The target is a eukaryotic serine/threonine-protein phosphatase.

Target sequence: MAFDLDACIATLLKKQLLGEALLKEICEKTKEILMRESNVVHISAPVTVVGDIHGQFYDLIEIFRIGGYAPHTNYLFLGDYVDRGLFSVETISLLTCLKLRYPDRVQLIRGNHESRAVTQTYGFYTECQRKYGSANVWTYFTDMFDFLTLSVVIDDQIFCVHGGLSPSVQYIDQVKIIDRFREIPHEGPMADLVWSDPDPDKEEFAISPRGAGYTFGASVVKHFLHRNSMNHILRAHQLCMEGFSVLYDDRLSTVWSAPNYCYRCGNMASILEVFPDGSKHFNTFEAAPENERDGPNQHNMNGGPTAANGGKHEAVEYFL

Starting minibinder: MDEALRELQELFRRYVEVLAESKGNSEKRREARELLFELKRRYMRFSQEQKERFIEFMFDLADE

Predicted starting complex, target first:
């Protein structure tokens, strides 16, 4: 390499930006690694699974304090690295460098926010322009996002995806034939994998009230697991007030890794340790104290989303 | 008051209503999806200040 990647990681851990030309080279080299990866990457436990981060950089550092730093801990990130939080550039820069440095120990799944359309709406595009003076860095990262894998299987038993299941995907092998090297389409199996949500009150697929994808119920999950000889699904994508949820008699777990989401929601976050014996352990955590110093001024969250299960909170969640 | 912001706030109130009605109703789920697309389309064109005001509105509405 023509640059010192360990020095890049050290710089980013201090929450300092890398130069634009260096980021271009890092993104290009990372794309070379990602293009060789399958749409379904197979990994082994032990691995620590991380959900949505959304540019909350200090909370990403808290994750590493709790779970350990690469390369001493193997990591699986389930997507949604950018948008909403104040430090999407720092967050994705660090994760990209860690992937490039430790490609066999760090796995990155594509979320619905790793796209051009969504990042132009929810902050990453504007942040890149503000911090670098042009959209070039946004282009480097969004071109790289097209190469992120769609899914991971842990120990031939656990299927991992950002969002959920698709009526067009009954077998994991059908994910392997998706043409992934593109922007996320508005519909179809690729969109479904990154946009879909479980619905605990339903048995089957239904149209999602989100921008794309489906809701899917208990029968869908049971049949998918049986057909594919899997015992669990791990995903992210939905805010969980406790930092996680477990559905369908321990067949599906949601991991949410952005505490006090948008610096206002008051939620806990978690990461999930997956052990070689198949056991799983959630580690919950609160927002890092550094957010109070460098974050936006925050309102009292005592009446926030934790107080209600009403449709108004669901509507905010789907918009965000 | 900013008229574009007021219009988006009213559209979000409509979205809340349709989403509440959408449980078990495919037509309402499709309507909710279309409203959400329109909300996001308009929001994307907002200035940073307008975006911040709209997010504050959504949280305030959810806390009512």
């Amino acid at each position: 390499m023509a640059f010192d990647l360990d020095a890049c990681i050290a710089t980013l851990l201090k929450k300092q930006l890398l130069g634009e030309a260096l980021l271009k080279e890092i993104c290009e080299k990372t794309k070379e690694i990602l293009m060789r990866e399958s749409n379904v990457v197979h990994i082994s436990a032990p691995v620590t699974v991380v959900g949505d981060i959304h540019g909350q950089f200090y909370d990403l550092i808290e994750i590493f304090r709790i779970g350990g730093y690469a390369p001493h801990t193997n990591y699986l990130f389930l997507g949604d690295y950018v948008d909403r939080g104040l430090f999407s550039v720092e967050t994705i820069s660090l994760l990209t460098c860690l992937k490039l440095r430790y490609p066999d120990r760090v796995q990155l799944i594509r979320g619905n926010h790793e796209s051009r359309a969504v990042t132009q709406t929810y902050g990453f595009y504007t942040e890149c322009q503000r911090k670098y003076g042009s959209a070039n860095v946004w282009t480097y990262f969004t071109d790289m996002f097209d190469f992120l894998t769609l899914s991971v299987v842990i120990d031939d038993q656990i299927f991992c995806v950002h969002g959920g299941l698709s009526p067009s995907v009954q077998y994991i092998d059908q994910v392997k034939i998706i043409d992934r090297f593109r922007e996320i389409p508005h519909e179809g199996p690729m969109a479904d994998l990154v946009w879909s949500d479980p619905d605990p009150d339903k048995e089957e697929f239904a149209i999602s009230p989100r921008g794309a994808g489906y809701t899917f119920g208990a029968s869908v999950v049971k049949h998918f697991l049986h057909r594919n000889s899997m015992n669990h699904i791990l995903r992210a994508h939905q805010l969980c007030m406790e930092g996680f949820s477990v559905l369908y008699d321990d067949r599906l777990s949601t991991v949410w890794s952005a505490p006090n989401y948008c610096y206002r929601c008051g939620n806990m976050a978690s990461i999930l340790e997956v052990f070689p014996d198949g056991s799983k352990h959630f580690n919950t955590f609160e927002a890092a104290p550094e957010n109070e110093r460098d974050g936006p001024n925050q309102h009292n969250m005592n009446g926030g989303p934790t107080a209600a299960n009403g449709g108004k909170h669901e509507a905010v969640e789907y918009f965000l | 008051m900013d008229e574009a912001l007021r219009e988006l706030q009213e559209l979000f109130r409509r979205y809340v209503e349709v989403l509440a009605e959408s449980k078990g109703n495919s037509e309402k789920r499709r309507e909710a999806r279309e409203l959400l697309f329109e909300l996001k389309r308009r929001y994307m064109r907002f200035s940073q200040e307008q975006k911040e005001r709209f997010i504050e509105f959504m949280f305030d509405l959810a806390d009512e």

All structures and changes in binding described here came from computation, not from experiment.

## Variant 1: L19K + A62N

In the starting design, the first template, binder L19 lay against target P209, E314, A315 and Y318. Binder A62 touched target K312 and H313, with a backbone hydrogen bond to the latter. L19K + A62N was predicted to bind far worse, and no reliable pose emerged. Burying a charge in the leucine's place was probably costly, though asparagine may also have crowded its site.

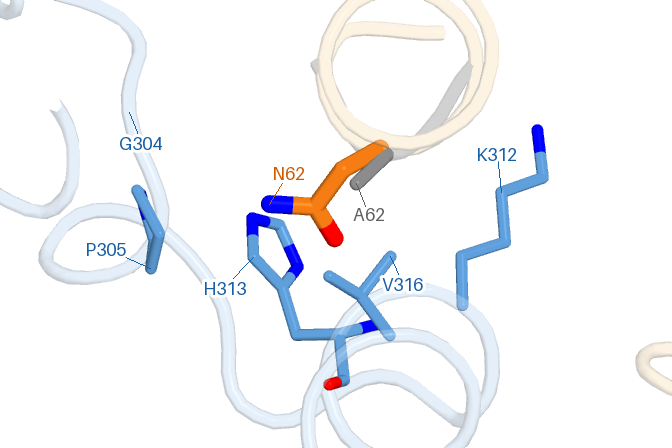
A62N laid onto the template's pose near target K312, H313 and V316, with the old side chain gray, the new one orange and target residues blue. In every panel, a dashed line is a polar contact in that particular model; the discussion ignores those that don't recur across predictions.

## Variant 2: Y15F + R29Y

Y15, on the binder's first helix, touched target A315. R29, on the second, formed a salt bridge with target D199 and hydrogen bonds to T215 and the I207 backbone. With Y15F + R29Y, predicted affinity was lower. F15 added contact with target Y318, but Y29 merely rested on P209, and binder R33 shifted along the same target loop. Losing the arginine's polar contacts was the likelier cause.

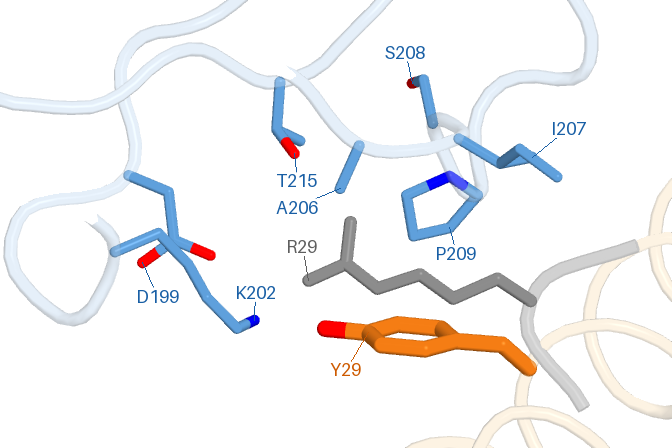
R29Y beside target D199, I207, P209 and T215.

## Variant 3: A32K + R33T

Binder A32 grazed target P209, while R33 hydrogen-bonded to the backbone of target S208, R210 and G213 and lay across G211 and A212. A32K + R33T was a much poorer predicted binder, with no dependable placement. Threonine could hardly span that loop as arginine had, and it suits a helix poorly; lysine may also have lacked room.

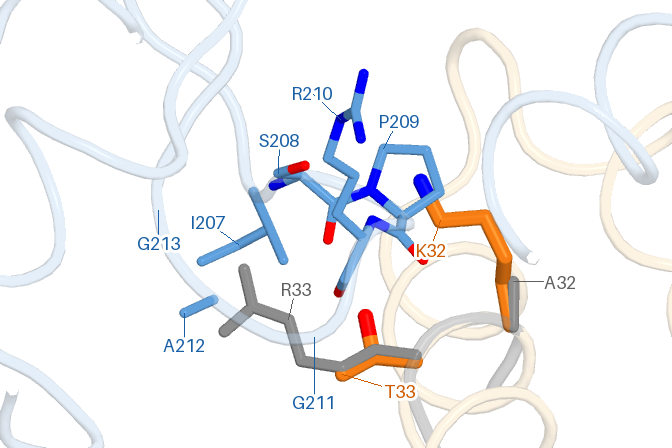
R33T and A32K laid onto the template's pose, by the target loop from I207 to G213.

## Variant 4: A32L + E56Q

This pair changed two marginal contacts, binder A32 near target P209 and binder E56 near target R264. The modelled interface deteriorated sharply, leaving no credible pose. Such light contacts did not explain the loss, although a second setback with a larger residue at 32 suggested that space there was tight.

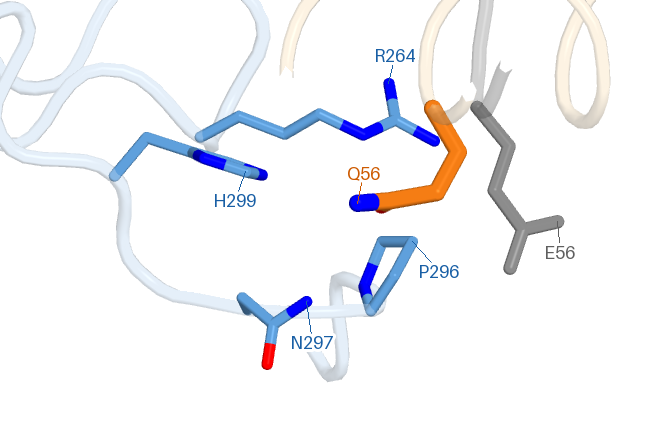
E56Q near target R264, N297 and H299.

## Variant 5: E56M + L61M

On the binder's third helix, E56 only brushed target R264, and L61 did the same with target K312. The double methionine variant was predicted to bind worse. M56 settled against R264, while M61 stayed peripheral. The added packing may not have repaid the removal of a negative charge near an arginine.

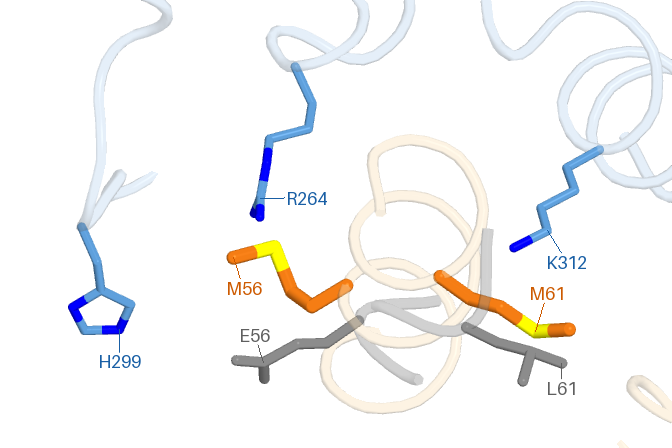
E56M and L61M with target R264, H299 and K312.

## Variant 6: L19N + F37M

Binder L19 sat among target P209, E314, A315 and Y318, and binder F37 covered target G211. Predicted affinity was far lower for L19N + F37M, which could not be placed reliably. As with lysine earlier, a polar group at 19 probably suited this largely nonpolar niche badly, though F37M may have contributed.

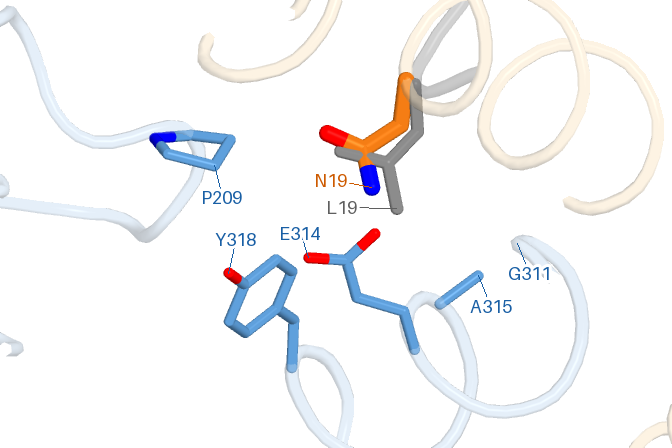
L19N laid onto the template's pose among target P209, E314, A315 and Y318.

## Variant 7: R29H + F59K

Binder R29 linked target D199, I207 and T215, and binder F59 nestled against target R264, C265 and V316. R29H + F59K proved a far poorer predicted binder and gave no trustworthy pose. Histidine lacks arginine's reach and dependable charge, while lysine replaced an aromatic ring with a positive charge beside R264. Either could have been responsible.

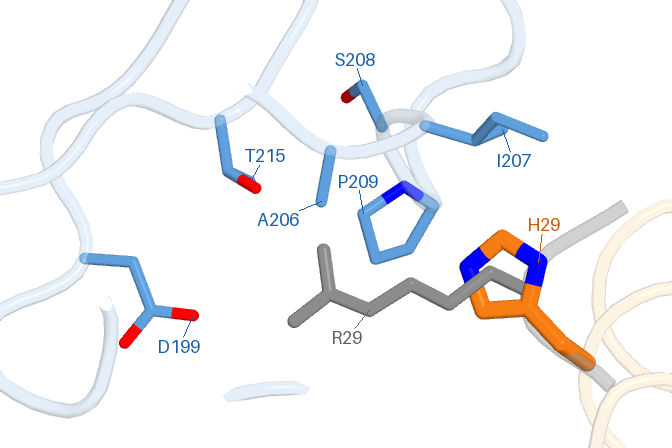
R29H near target D199, I207 and T215.

## Variant 8: Y15F + L36N

Binder Y15 touched target A315, and L36, midway along the second helix, leaned on target R210, Y318 and F319. With Y15F + L36N the modelled interface improved, and this variant became the template.

N36 hydrogen-bonded to the backbone of target P209 and Y318, bridging two separate stretches of chain. F15 again reached target Y318, and binder K40 gained a hydrogen bond to the target R210 backbone as R33 lost its own. A small amide plausibly satisfied exposed backbone groups that leucine could only cover, but neither edit was tested alone.

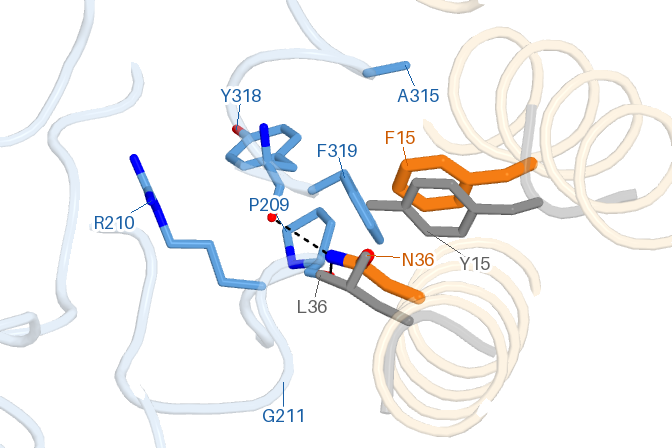
L36N and Y15F with target P209, R210, A315, Y318 and F319.

## Variant 9: I55Q + D60W

In the new template, binder I55 skimmed target L320, and binder D60 formed a salt bridge with target R264. I55Q + D60W was predicted to bind much worse, and its position on the target was uncertain. Tryptophan necessarily gave up the charge pairing, and glutamine may have fitted poorly beside a leucine.

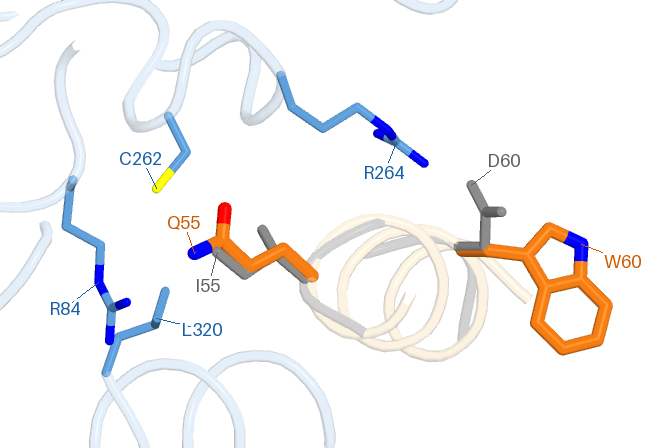
I55Q and D60W laid onto the template's pose near target C262, R264 and L320.

## Variant 10: L39R + E64S

Binder L39 rested on target F319, while the binder's terminal E64 paired with target K312. After L39R + E64S, predicted affinity was much lower and no convincing pose remained. The edits put a charge into a hydrophobic contact and removed a salt bridge, both plausible liabilities.

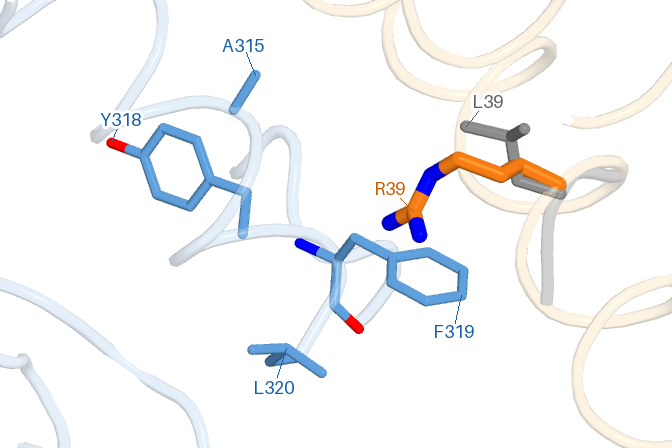
L39R laid onto the template's pose beside target Y318, F319 and L320.

## Variant 11: F12Y + I55N

Binder F12 packed against target A315 and V316, and binder I55 lay at the edge of target L320. The modelled interface deteriorated severely with F12Y + I55N, and no placement was reliable. Tyrosine added only a hydroxyl, so suspicion fell more on the second polar replacement at 55, where isoleucine may have supported the binder's own core.

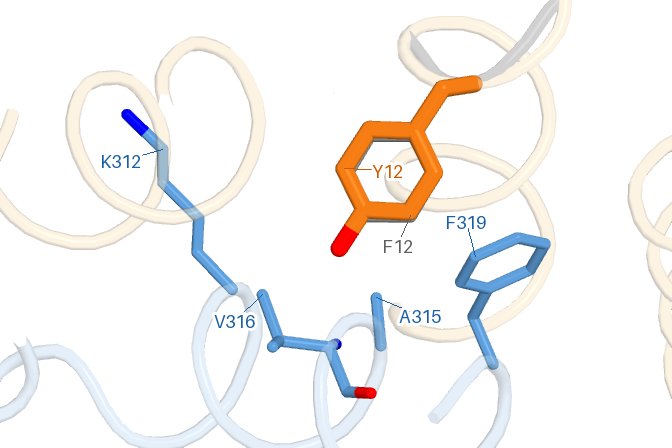
F12Y laid onto the template's pose near target A315, V316 and F319.

## Variant 12: V16A + L61Y

Binder V16 made light contact with target K312 and A315, and binder L61 just reached K312. V16A + L61Y left predicted affinity about the same, so the template was kept. Y61 packed against K312 and A16 stayed marginal, while binder R29 lost its hydrogen bond to target T215. Small gains and losses may have cancelled.

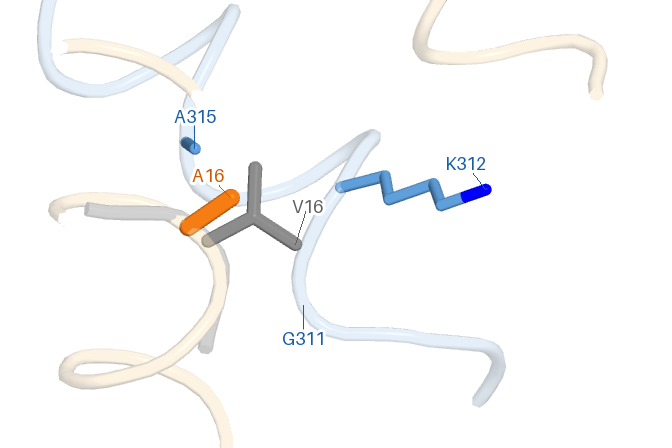
V16A near target G311, K312 and A315.

## Variant 13: F15D + L61M

Binder F15 lay against target A315 and Y318, with binder L61 on the fringe of target K312. F15D + L61M was a far poorer predicted binder, lacking any dependable pose. Aspartate was the likelier cause, since it put a short, charged group where a ring had covered nonpolar surface, though L61M had also appeared in an earlier setback.

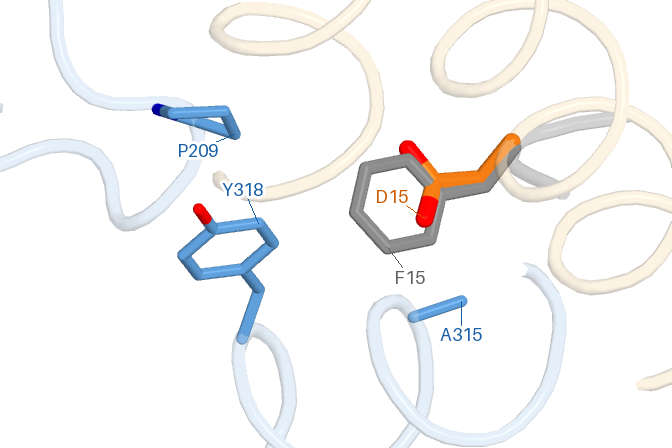
F15D laid onto the template's pose near target P209, A315 and Y318.

## Variant 14: F12R + L39F

Both edits faced the target's C-terminal helix, where binder F12 met A315 and V316 and binder L39 met F319. The variant was predicted to bind far worse and found no credible pose. Arginine probably suited the small hydrophobic partners poorly, and phenylalanine may have been too bulky beside F319.

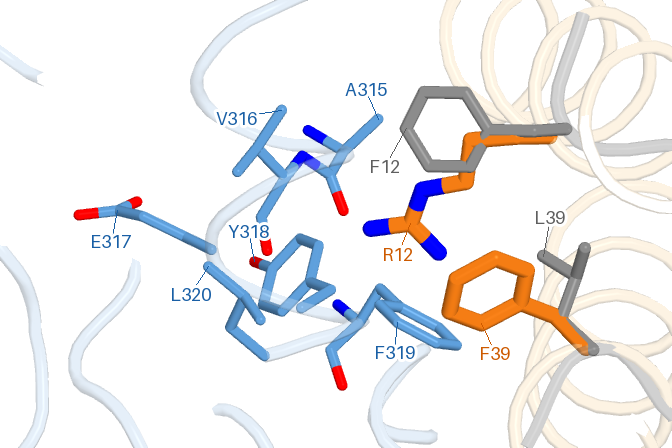
F12R and L39F laid onto the template's pose along target A315 to L320.

## Variant 15: F12Y + R33G

Binder F12 touched target A315 and V316, and in this template R33 lay along target I207 and G211. With F12Y + R33G, the modelled interface held roughly steady, and the template stayed. Y12 kept A315 and hydrogen-bonded to the V316 backbone, while G33 scarcely met the target loop.

Tyrosine could therefore be accommodated at 12, which pointed further toward I55N in variant 11. R33 was also dispensable here, perhaps offset by the new hydrogen bond, so its loss alone probably did not explain variant 3.

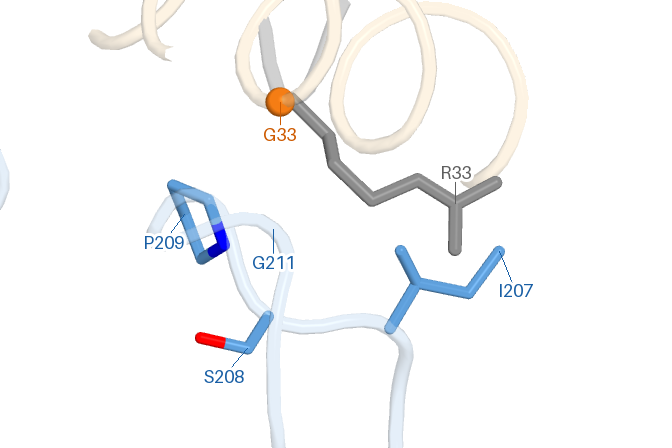
R33G beside target I207, S208, P209 and G211.

## Variant 16: Q9M + L61Y

Binder Q9 had no persistent contact with the target, and binder L61 only grazed target K312. Q9M + L61Y was a better predicted binder and took over as the template.

Y61 packed against K312 and made a backbone hydrogen bond to it. Binder V16 also closed on K312 and binder M58 on target V316, although the salt bridges from binder R29 to target D199 and binder D63 to target R264 were lost. The ring probably suited the lysine's long aliphatic stem. Yet L61Y had brought no gain alongside V16A, so either that edit had masked it or M9 helped indirectly, without a steady target contact.

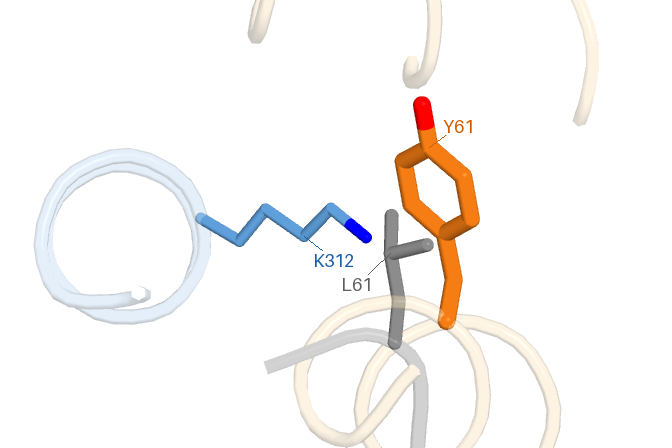
L61Y beside target K312.

## Variant 17: V16Y + R33T

Binder V16 now leaned on target K312, while R33 covered target I207, G211 and A212 and hydrogen-bonded to the S208 and G213 backbone. Predicted affinity was far lower with V16Y + R33T. Y16 added contact with target A315, but T33 kept only the S208 bond, and binder K40 lost its bond to the target Y318 backbone. Since glycine had been tolerated at 33, threonine's branched shape or the bulk of Y16 may have mattered more than the missing arginine.

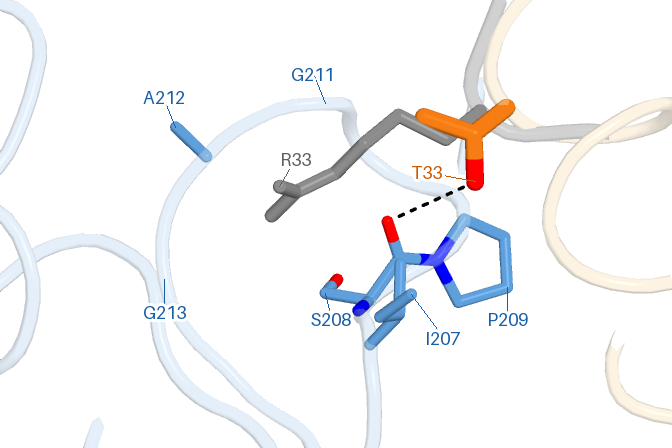
R33T by target I207, S208, G211 and G213.

## What the predictions favored

The best design was variant 16, carrying Q9M + Y15F + L36N + L61Y. It was predicted to bind far better than the starting design, and its interface was modelled with confidence.

Final sequence: MDEALRELMELFRRFVEVLAESKGNSEKRREARELNFELKRRYMRFSQEQKERFIEFMFDYADE

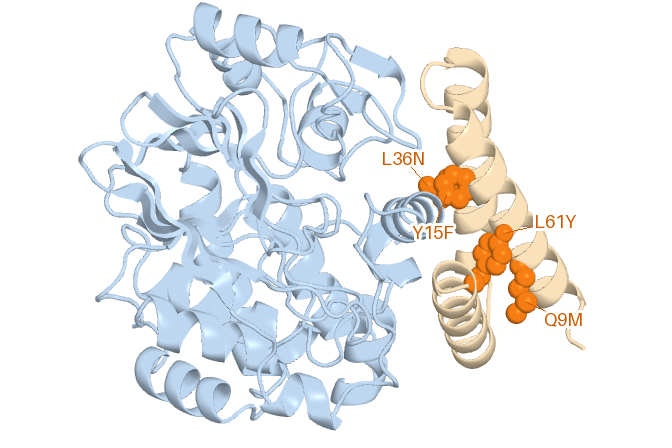
The whole final complex, with the target pale blue, the binder pale orange and side chains that differ from the start as orange spheres.

The predictions favored a hydrophobic face against the target's C-terminal helix, especially A315, V316, Y318 and F319. That meant aromatic rings at binder 12, 15 and 59 and leucines at 19 and 39, supported by Y43, F54 and M58, which were never varied. Tyrosine at 61 offered a broad surface to target K312.

The target loop from I207 to G213 favored polar partners for its backbone: binder R29, N36 and K40, with N36 and K40 also reaching the backbone of target Y318. Binder R33 served the same loop, although one variant managed with glycine there.

Because edits came in pairs, the warnings remain inferences. The predictions disfavored charged or small polar residues in the hydrophobic face and at binder 55, larger side chains at 32, threonine at 33 and replacement of R29. Variants that removed the binder's acidic residues near target R264 or K312 also fared worse.